# Side-chain replacements in a minibinder against a putative thioesterase

## The starting design and its interface

The starting design was a 66-residue minibinder with three strands and two helices, modelled with its third strand paired along a strand of the target, a putative thioesterase. Nothing was measured in the laboratory: all structures and effects on binding were computed.

Target sequence: MSDSSETSVEIPYDGSDDTFETVSENRVRLAETDLGGVVFYGEYVTYQDAAVAAYRRQLGYGGEYVREPDLTTRVVATELEYYASARFEDVLENEVRVSRIGRTSVTYDHRIRRKADGELLAEGTVTQVVVDAETAESAPVPAEMRQAIVDRQSS

Starting binder sequence: EESRDVDLEVDGEPYRLRFRLDEAGRLVVRIDGRDPARAFAYFRRQAATDRRLREAFAFAEAHVRR

The two are predicted to dock like this:
């Protein structure tokens, strides 16, 4: 089982109660909206980036490195599915979970929900790869980071 | 029903922007690349002069407001 099964060693953390958690909130600012007060859908990509960063900070991995000084991460792909628009002054809850830990990658699921009425506005994923900071080659997710994710999401 | 895919390089870094519709007709945006949020903003600005990006964003706009 070589490259095509590289994810077969993915560690599904104990996900029997695998639920999203709110990691941050943001209030929609006027600059994020068009003239009708509706958020430009591209801003959701920025919200997603910030939400994953918040999850990582709360996990204890908020900086550039997942292991100083030699292992960092880089985003390799993002995806967002759009259900409804946010408007100026909406307060958005950003819900995040890790749904997959591969050998060298972590996939975060993200949901954007309007706080006032609970409406799901968008959801998607971010995939990050652990890389050597000097060579940019992929490297394994550190065991301690993997364990921290498992511990956080099994409570 | 279909997608719009644009492959781009920005400062030597490859990106792929994909707009598609899911089974319910909702817009799905995928960005392959290193810095998706900054790249998306850059691509939107470049659509003013790049026909493929302009057509892709027009597709997205037509379906995000449905």
């Amino acid at each position: 089982m070589s490259d095509s099964s590289e994810t077969s060693v993915e560690i599904p953390y104990d996900g029997s109660d695998d639920t999203f958690e709110t990691v941050s909130e943001n209030r929609v600012r006027l600059a994020e909206t068009d003239l009708g007060g509706v958020v430009f859908y591209g801003e959701y990509v920025t919200y997603q980036d910030a939400a994953v960063a918040a999850y990582r900070r709360q996990l204890g991995y908020g900086g550039e490195y997942v292991r100083e000084p030699d292992l960092t991460t880089r985003v390799v792909a993002t995806e967002l599915e759009y259900y409804a628009s946010a408007r100026f002054e909406d307060v958005l809850e950003n819900e995040v979970r890790v749904s997959r830990i591969g050998r060298t990658s972590v996939t975060y699921d993200h949901r954007i929900r309007r706080k006032a009425d609970g409406e799901l506005l968008a959801e998607g994923t971010v995939t990050q790869v652990v890389v050597d900071a000097e060579t940019a080659e992929s490297a394994p997710v550190p065991a301690e980071m993997r364990q921290a994710i498992v511990d956080r999401q099994s409570s | 029903e279909e997608s719009r895919d644009v492959d781009l390089e920005v400062d030597g870094e490859p990106y792929r922007l994909r707009f598609r519709l899911d089974e319910a007709g909702r817009l799905v945006v995928r960005i392959d690349g290193r810095d998706p949020a900054r790249a998306f903003a850059y691509f939107r600005r470049q659509a003013a002069t790049d026909r493929r990006l302009r057509e892709a964003f027009a597709f997205a706009e037509a379906h995000v407001r449905r």

Binder residues Leu27, Val29, Ile31 and Gly33 formed backbone hydrogen bonds with target Tyr82, Leu80, Thr78 and Val76, respectively, in an antiparallel pairing. Beside it, binder Arg20 and Asp22 faced the target's acidic Glu79 and Glu81. The binder's helices covered a neighboring patch around target Phe40, Tyr41 and Gly42, and its C-terminal loop reached target Asp34.

Each round applied one or more replacements to the best design so far, called the reference, and was judged against it.

## The first helix and the C-terminal loop

Round 1 made the replacement Arg44→Phe in the binder's first helix, with no appreciable change in predicted affinity. The arginine had rested against target Phe40, whereas the new ring lay against target Tyr41 and Gly42. An aromatic side chain suits such a patch, but here it appeared only to trade one contact for another. The starting design remained the reference.

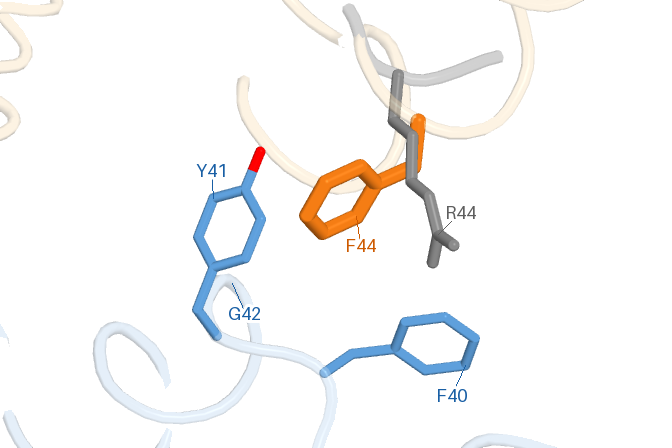
Binder Arg44→Phe beside target Phe40, Tyr41 and Gly42, with the old side chain in gray, the new one in orange and target residues in blue. Here and below, any dashes link polar atoms that lie close in one sampled model; the text counts only contacts that most of the models share.

In round 2, Arg65→Pro in the binder's C-terminal loop was expected to enhance affinity. Arg65 had formed a salt bridge with target Asp34. The proline instead settled against target Tyr82, Tyr83 and Ala84, and its backbone hydrogen-bonded to target Ser85. Proline restricts backbone motion and offers a compact nonpolar ring, so a firmer loop against this partly aromatic surface may have been worth more than the charge pair. The design with Pro65 became the reference.

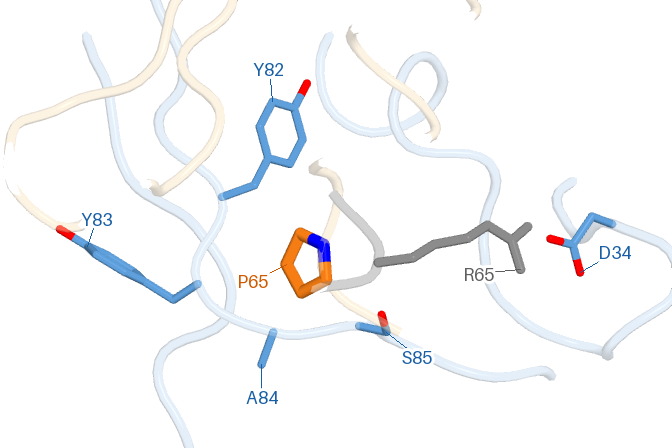
Binder Arg65→Pro with target Asp34, Tyr82, Tyr83, Ala84 and Ser85.

## The paired strand and its surroundings

Round 3 introduced Val29→Thr in the binder's third strand, and predicted affinity stayed about the same. Threonine, similar in shape to valine, kept the backbone bond to target Leu80 and the contact with target Tyr82, while adding a hydrogen bond to that tyrosine. The new bond may have only repaid the cost of removing a hydroxyl group from water. The reference was unchanged.

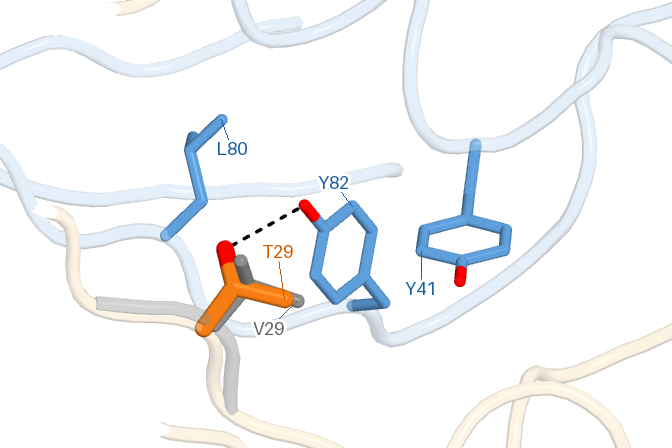
Binder Val29→Thr with target Tyr41, Leu80 and Tyr82.

Round 4 combined Val28→Ala and Val29→Leu in the third strand with Arg34→Met in the following loop, a set expected to leave affinity much as it was. Val28 had lain against target Glu79 and Glu81, but the shorter alanine only grazed target Leu80 and Glu81. Leu29 preserved the backbone bond to target Leu80 and lost the contact with target Tyr82. Met34 stayed against target Arg74 without placing a like charge beside it.

Elsewhere, binder Arg30 took over from Arg20 as the salt-bridge partner of target Glu79, and binder Asp35 gained a backbone bond to target Val75. Binder Arg26 lost a salt bridge to target Glu81, and binder Leu27 parted from target Tyr41. Gains and losses plausibly cancelled, and none of these replacements was kept.

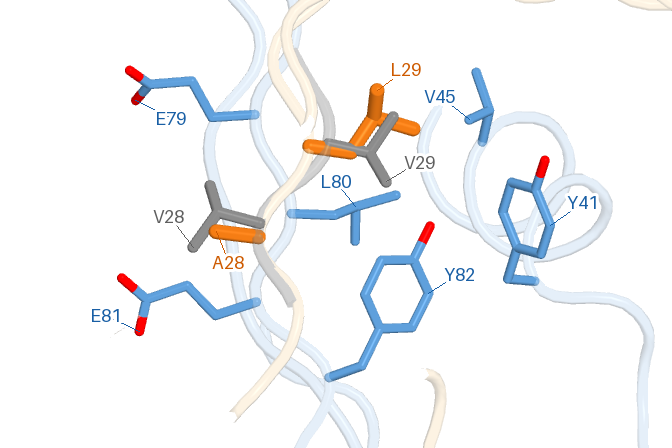
Binder Val29→Leu and Val28→Ala with target Tyr41, Val45, Glu79, Leu80, Glu81 and Tyr82.

Round 5 brought together Asp22→Ser in the second strand, Val29→Thr in the third and Phe40→Met in the binder's first helix, and the combination was expected to enhance affinity. Asp22 had held a negative charge close to target Glu81, whereas the neutral serine hydrogen-bonded to it. Thr29 again bonded to target Tyr82, maintained the strand pairing and also touched target Tyr41. Binder Phe40 had covered target Phe40, Tyr41 and Gly42, of which the methionine retained only Gly42. Binder Arg30 also gained a salt bridge with target Glu79.

Because Val29→Thr alone had made little difference, the gain probably depended on at least one of the other replacements. Relief of repulsion at target Glu81 was a reasonable explanation, but Ser22 was never tested alone. All three replacements entered the reference.

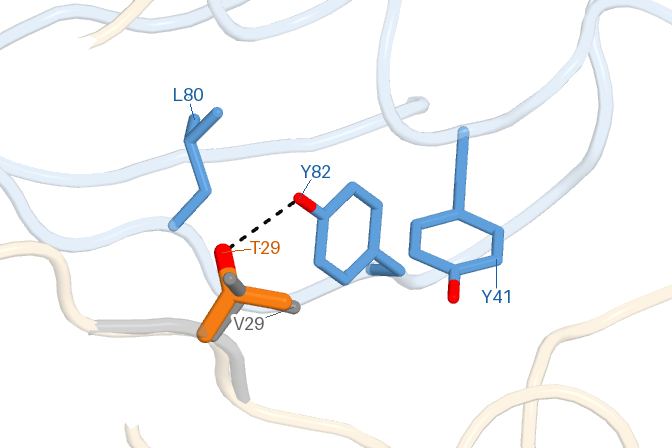
Binder Val29→Thr with target Tyr41, Leu80 and Tyr82.

In round 6, Gly33→Ile, in the loop just after the binder's third strand, was expected to reduce affinity sharply. Glycine had supplied the backbone hydrogen bond to target Val76 at one end of the pairing. Isoleucine lost that bond and made only glancing contact with target Val75 and Val76. Binder Thr29 also left target Tyr41, although binder Ser22 fitted more closely against target Glu81. Glycine can adopt backbone angles that are difficult for a branched residue, so the loop probably could no longer follow the target strand. The reference kept Gly33.

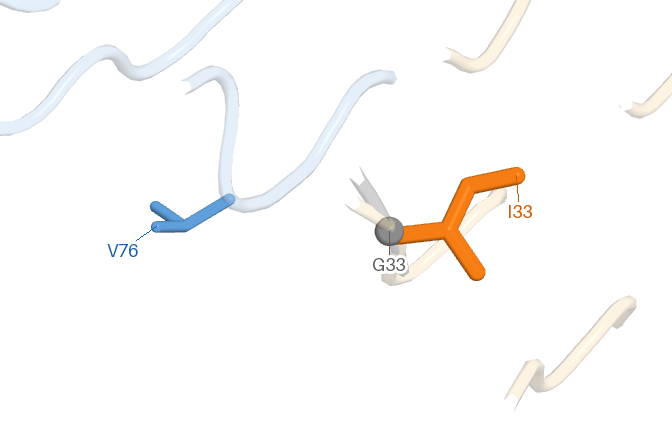
Binder Gly33→Ile beside target Val76.

## The first helix, its loops and the first strand

Round 7 reversed a charge in the binder's first helix with Arg38→Glu, which had little effect on predicted affinity. Neither side chain made lasting contact with the target, consistent with the sign of the charge mattering little there. The replacement was not retained.

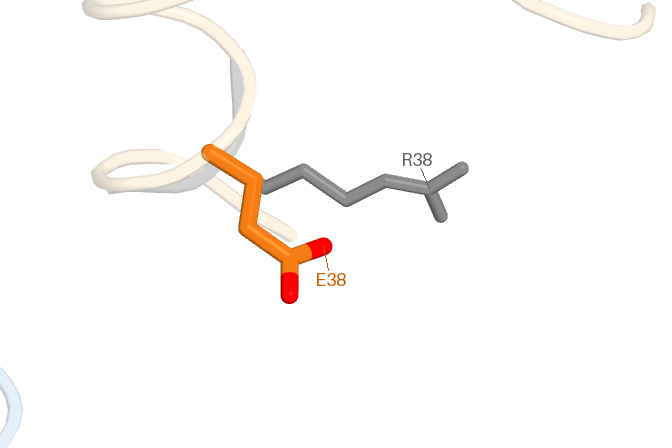
Binder Arg38→Glu, with no target residue near enough to be drawn.

Asp35→Ala, tested in round 8, was likewise expected to be neutral for affinity. This binder position lay in the loop before the first helix and engaged the target persistently as neither aspartate nor alanine. Removing the carboxylate thus cost no evident interaction and created none, and the reference stood.

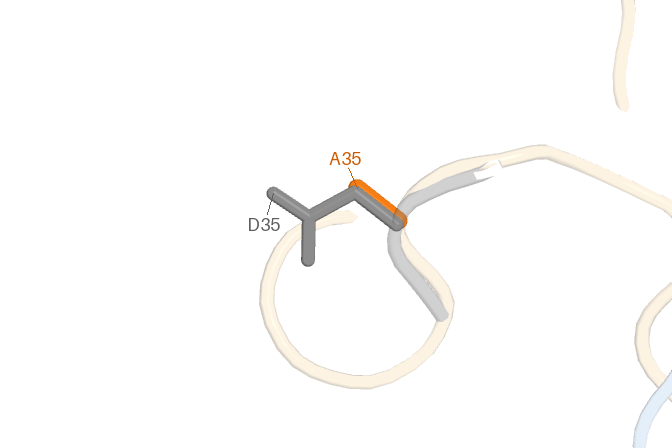
Binder Asp35→Ala, with no target residue within drawing distance.

Round 9 placed Ser3→Arg in the binder's first strand, and computed affinity hardly moved. The serine had no stable partner on the target, and the arginine found none despite its length and positive charge. Ser3 stayed in the reference.

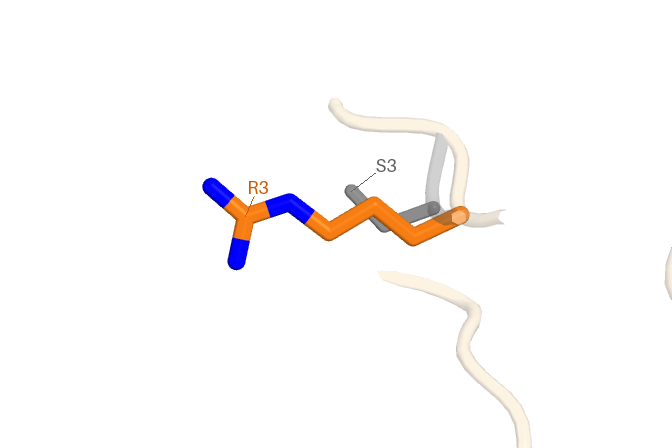
Binder Ser3→Arg, with no target residue close enough to appear.

Round 10 combined Arg20→Tyr in the second strand with Pro36→Phe and Ala37→Phe in the first helix; together they were expected to reduce affinity. Tyr20 offered a hydrogen bond to target Glu79 in place of a salt bridge. Pro36 had nestled against target Val45, Val75 and Thr78, but Phe36 held no consistent contact. Ala37 had fitted against target Val45 and Thr46, whereas Phe37 merely brushed target Thr46 and Asp49.

The changes spread to the paired strand, where binder Leu27 and Thr29 lost target Tyr41 and binder Ile31 lost target Val45. New contacts from binder Arg26, Glu61 and Val64 to target Tyr83, Tyr41 and Tyr82, respectively, did not make up the difference. The rings may have been too bulky for the close approach of the helix, although their effect could not be separated from that of the lost salt bridge. The set was discarded.

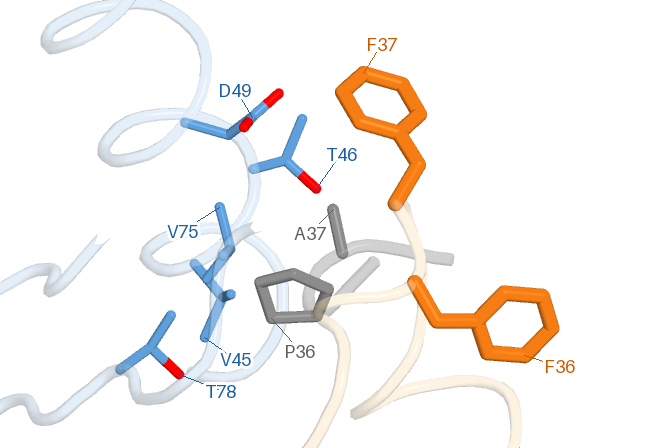
Binder Ala37→Phe and Pro36→Phe with target Val45, Thr46, Asp49, Val75 and Thr78.

In round 11, Ala37→Thr gave about the same predicted affinity as the reference. The threonine remained against target Thr46 but lacked the alanine's contact with target Val45. The position therefore seemed to accept a modest increase in size and polarity without benefiting from it, and alanine was retained.

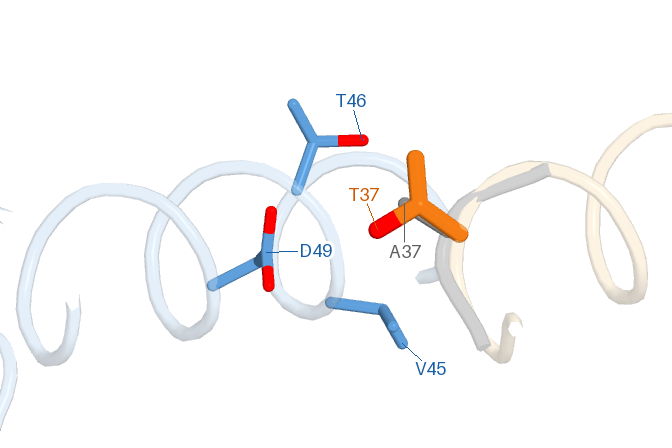
Binder Ala37→Thr with target Val45, Thr46 and Asp49.

Round 12 made Leu8→Ile in the binder's first strand, and no real shift in affinity was expected. The replacement moved a branch point while preserving size and hydrophobicity, at a position where neither residue maintained contact with the target. It was not carried forward.

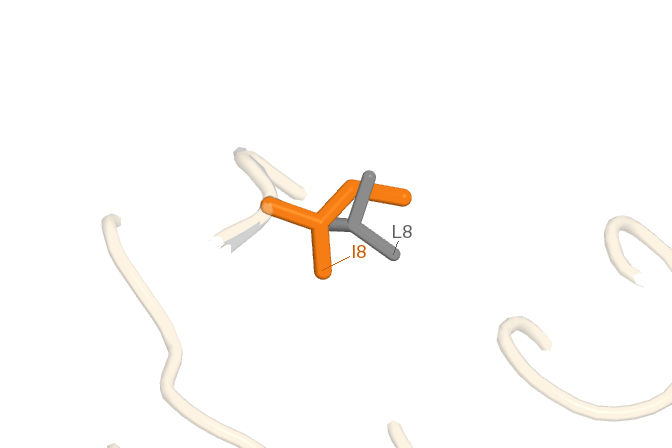
Binder Leu8→Ile, with no target residue near enough to be shown.

Ala48→Pro, made in round 13 in the loop between the binder's helices, was expected to enhance affinity. Neither residue had a lasting contact with the target. Elsewhere, binder Met40 gained contact with target Phe40 and Tyr41, while binder Thr29 and Phe57 lost target Tyr41 and binder Ala37 lost target Val45. These mixed shifts did not clearly explain the result, though proline may have stiffened the loop and adjusted how the helices sat. Pro48 joined the reference.

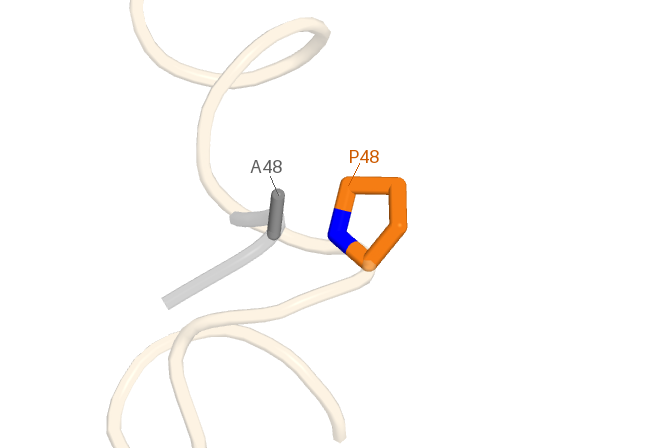
Binder Ala48→Pro, with no target residue close enough to be drawn.

## The strand edge and the aromatic patch

Round 14 introduced Asp32→Phe at the end of the binder's third strand, leaving predicted affinity essentially level. The aspartate had only skimmed target Val76 and Ala77. The phenylalanine lay against Ala77, and binder Ala37 regained target Val45. A ring resting on so small a side chain may have buried too little surface to matter, and the reference kept Asp32.

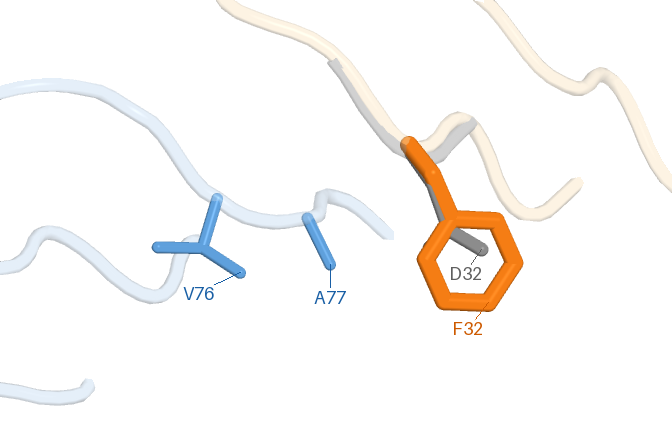
Binder Asp32→Phe with target Val76 and Ala77.

In round 15, Phe19→Trp in the binder's second strand was expected neither to enhance nor to reduce affinity appreciably. Both rings contacted target Tyr41, and tryptophan added a hydrogen bond to it. Contacts also returned between binder Thr29 and target Tyr41, and between binder Ala37 and target Val45. Why these additions brought no gain was unclear. Phe19 was retained.

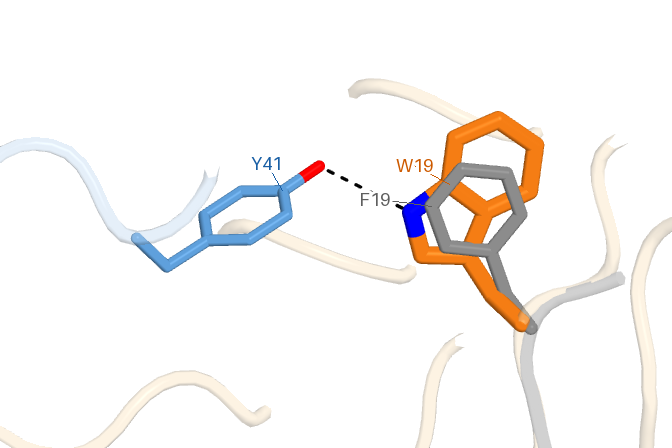
Binder Phe19→Trp beside target Tyr41.

Round 16 tested Ala60→Ser in the binder's second helix, with no notable difference in modelled affinity. Serine preserved the alanine's contact with target Tyr41 and hydrogen-bonded to it. Binder Val64 gained contact with target Tyr82, but the salt bridge from binder Arg20 to target Glu79 disappeared. That loss, or the cost of burying a hydroxyl group, may have offset the new bond. The reference did not change.

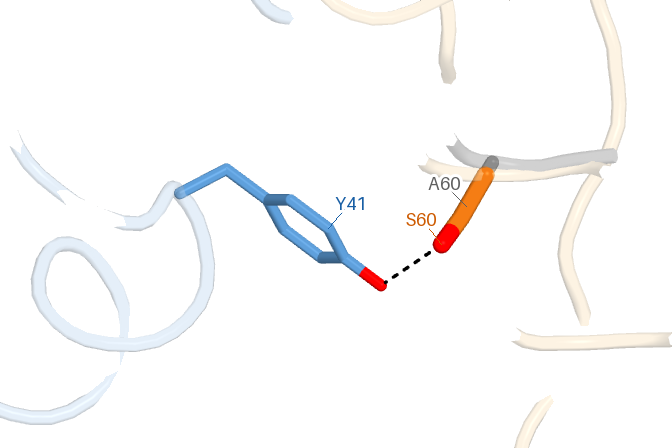
Binder Ala60→Ser beside target Tyr41.

In round 17, Arg44→Lys in the binder's first helix was expected to preserve affinity at about the same level. Lysine leaned on target Phe40 as arginine had, suggesting that either long, positively charged side chain could lie against that ring. Arg44 was kept.

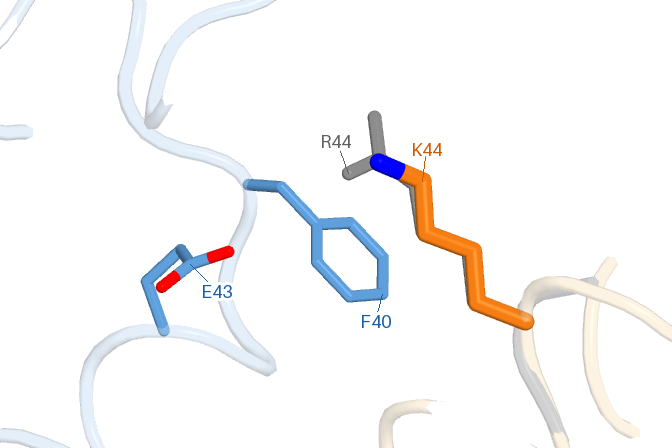
Binder Arg44→Lys with target Phe40 and Glu43.

## The interface as a whole

The best design was the reference established in round 13, carrying Asp22→Ser, Val29→Thr, Phe40→Met, Ala48→Pro and Arg65→Pro. Together these replacements were expected to enhance affinity greatly over the start, and the interface was predicted with confidence.

Final binder sequence: EESRDVDLEVDGEPYRLRFRLSEAGRLVTRIDGRDPARAMAYFRRQAPTDRRLREAFAFAEAHVPR

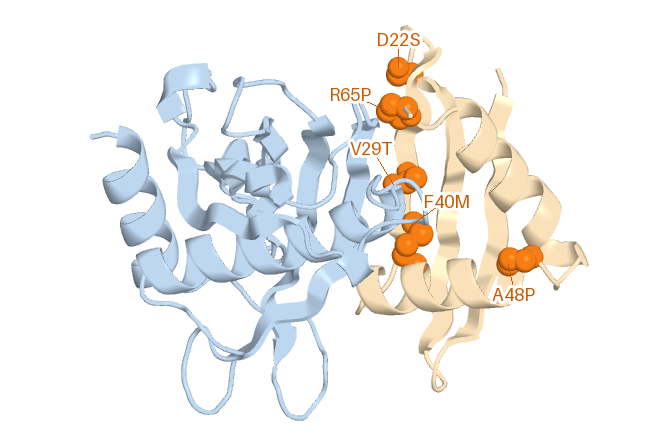
The whole final complex, with the target in pale blue, the binder in pale orange and side chains that differ from the start as orange spheres.

The predictions favored a binder that kept its backbone paired with the target from Val76 to Tyr82, through binder positions 27, 29, 31 and 33. Valine and threonine both suited position 29, while glycine was strongly preferred to isoleucine at 33. Opposite target Glu79 and Glu81, the favored design presented arginines at 20 and 26 and a neutral serine at 22, although Ser22 was supported only as part of a combination.

Around target Phe40, Tyr41 and Gly42, it placed nonpolar side chains at binder positions 19, 40, 60 and 64, with arginine, lysine or phenylalanine serving comparably at 44. Compact residues at 36 and 37 accompanied a closely seated helix. Proline was favored at 65, against target Tyr82 to Ala84, and at 48, outside the contact surface.

The predictions argued against losing the backbone bond at binder position 33 and against placing aromatic rings at 20, 36 and 37 together. They offered little reward for simply adding a hydrogen bond to target Tyr41 or Tyr82.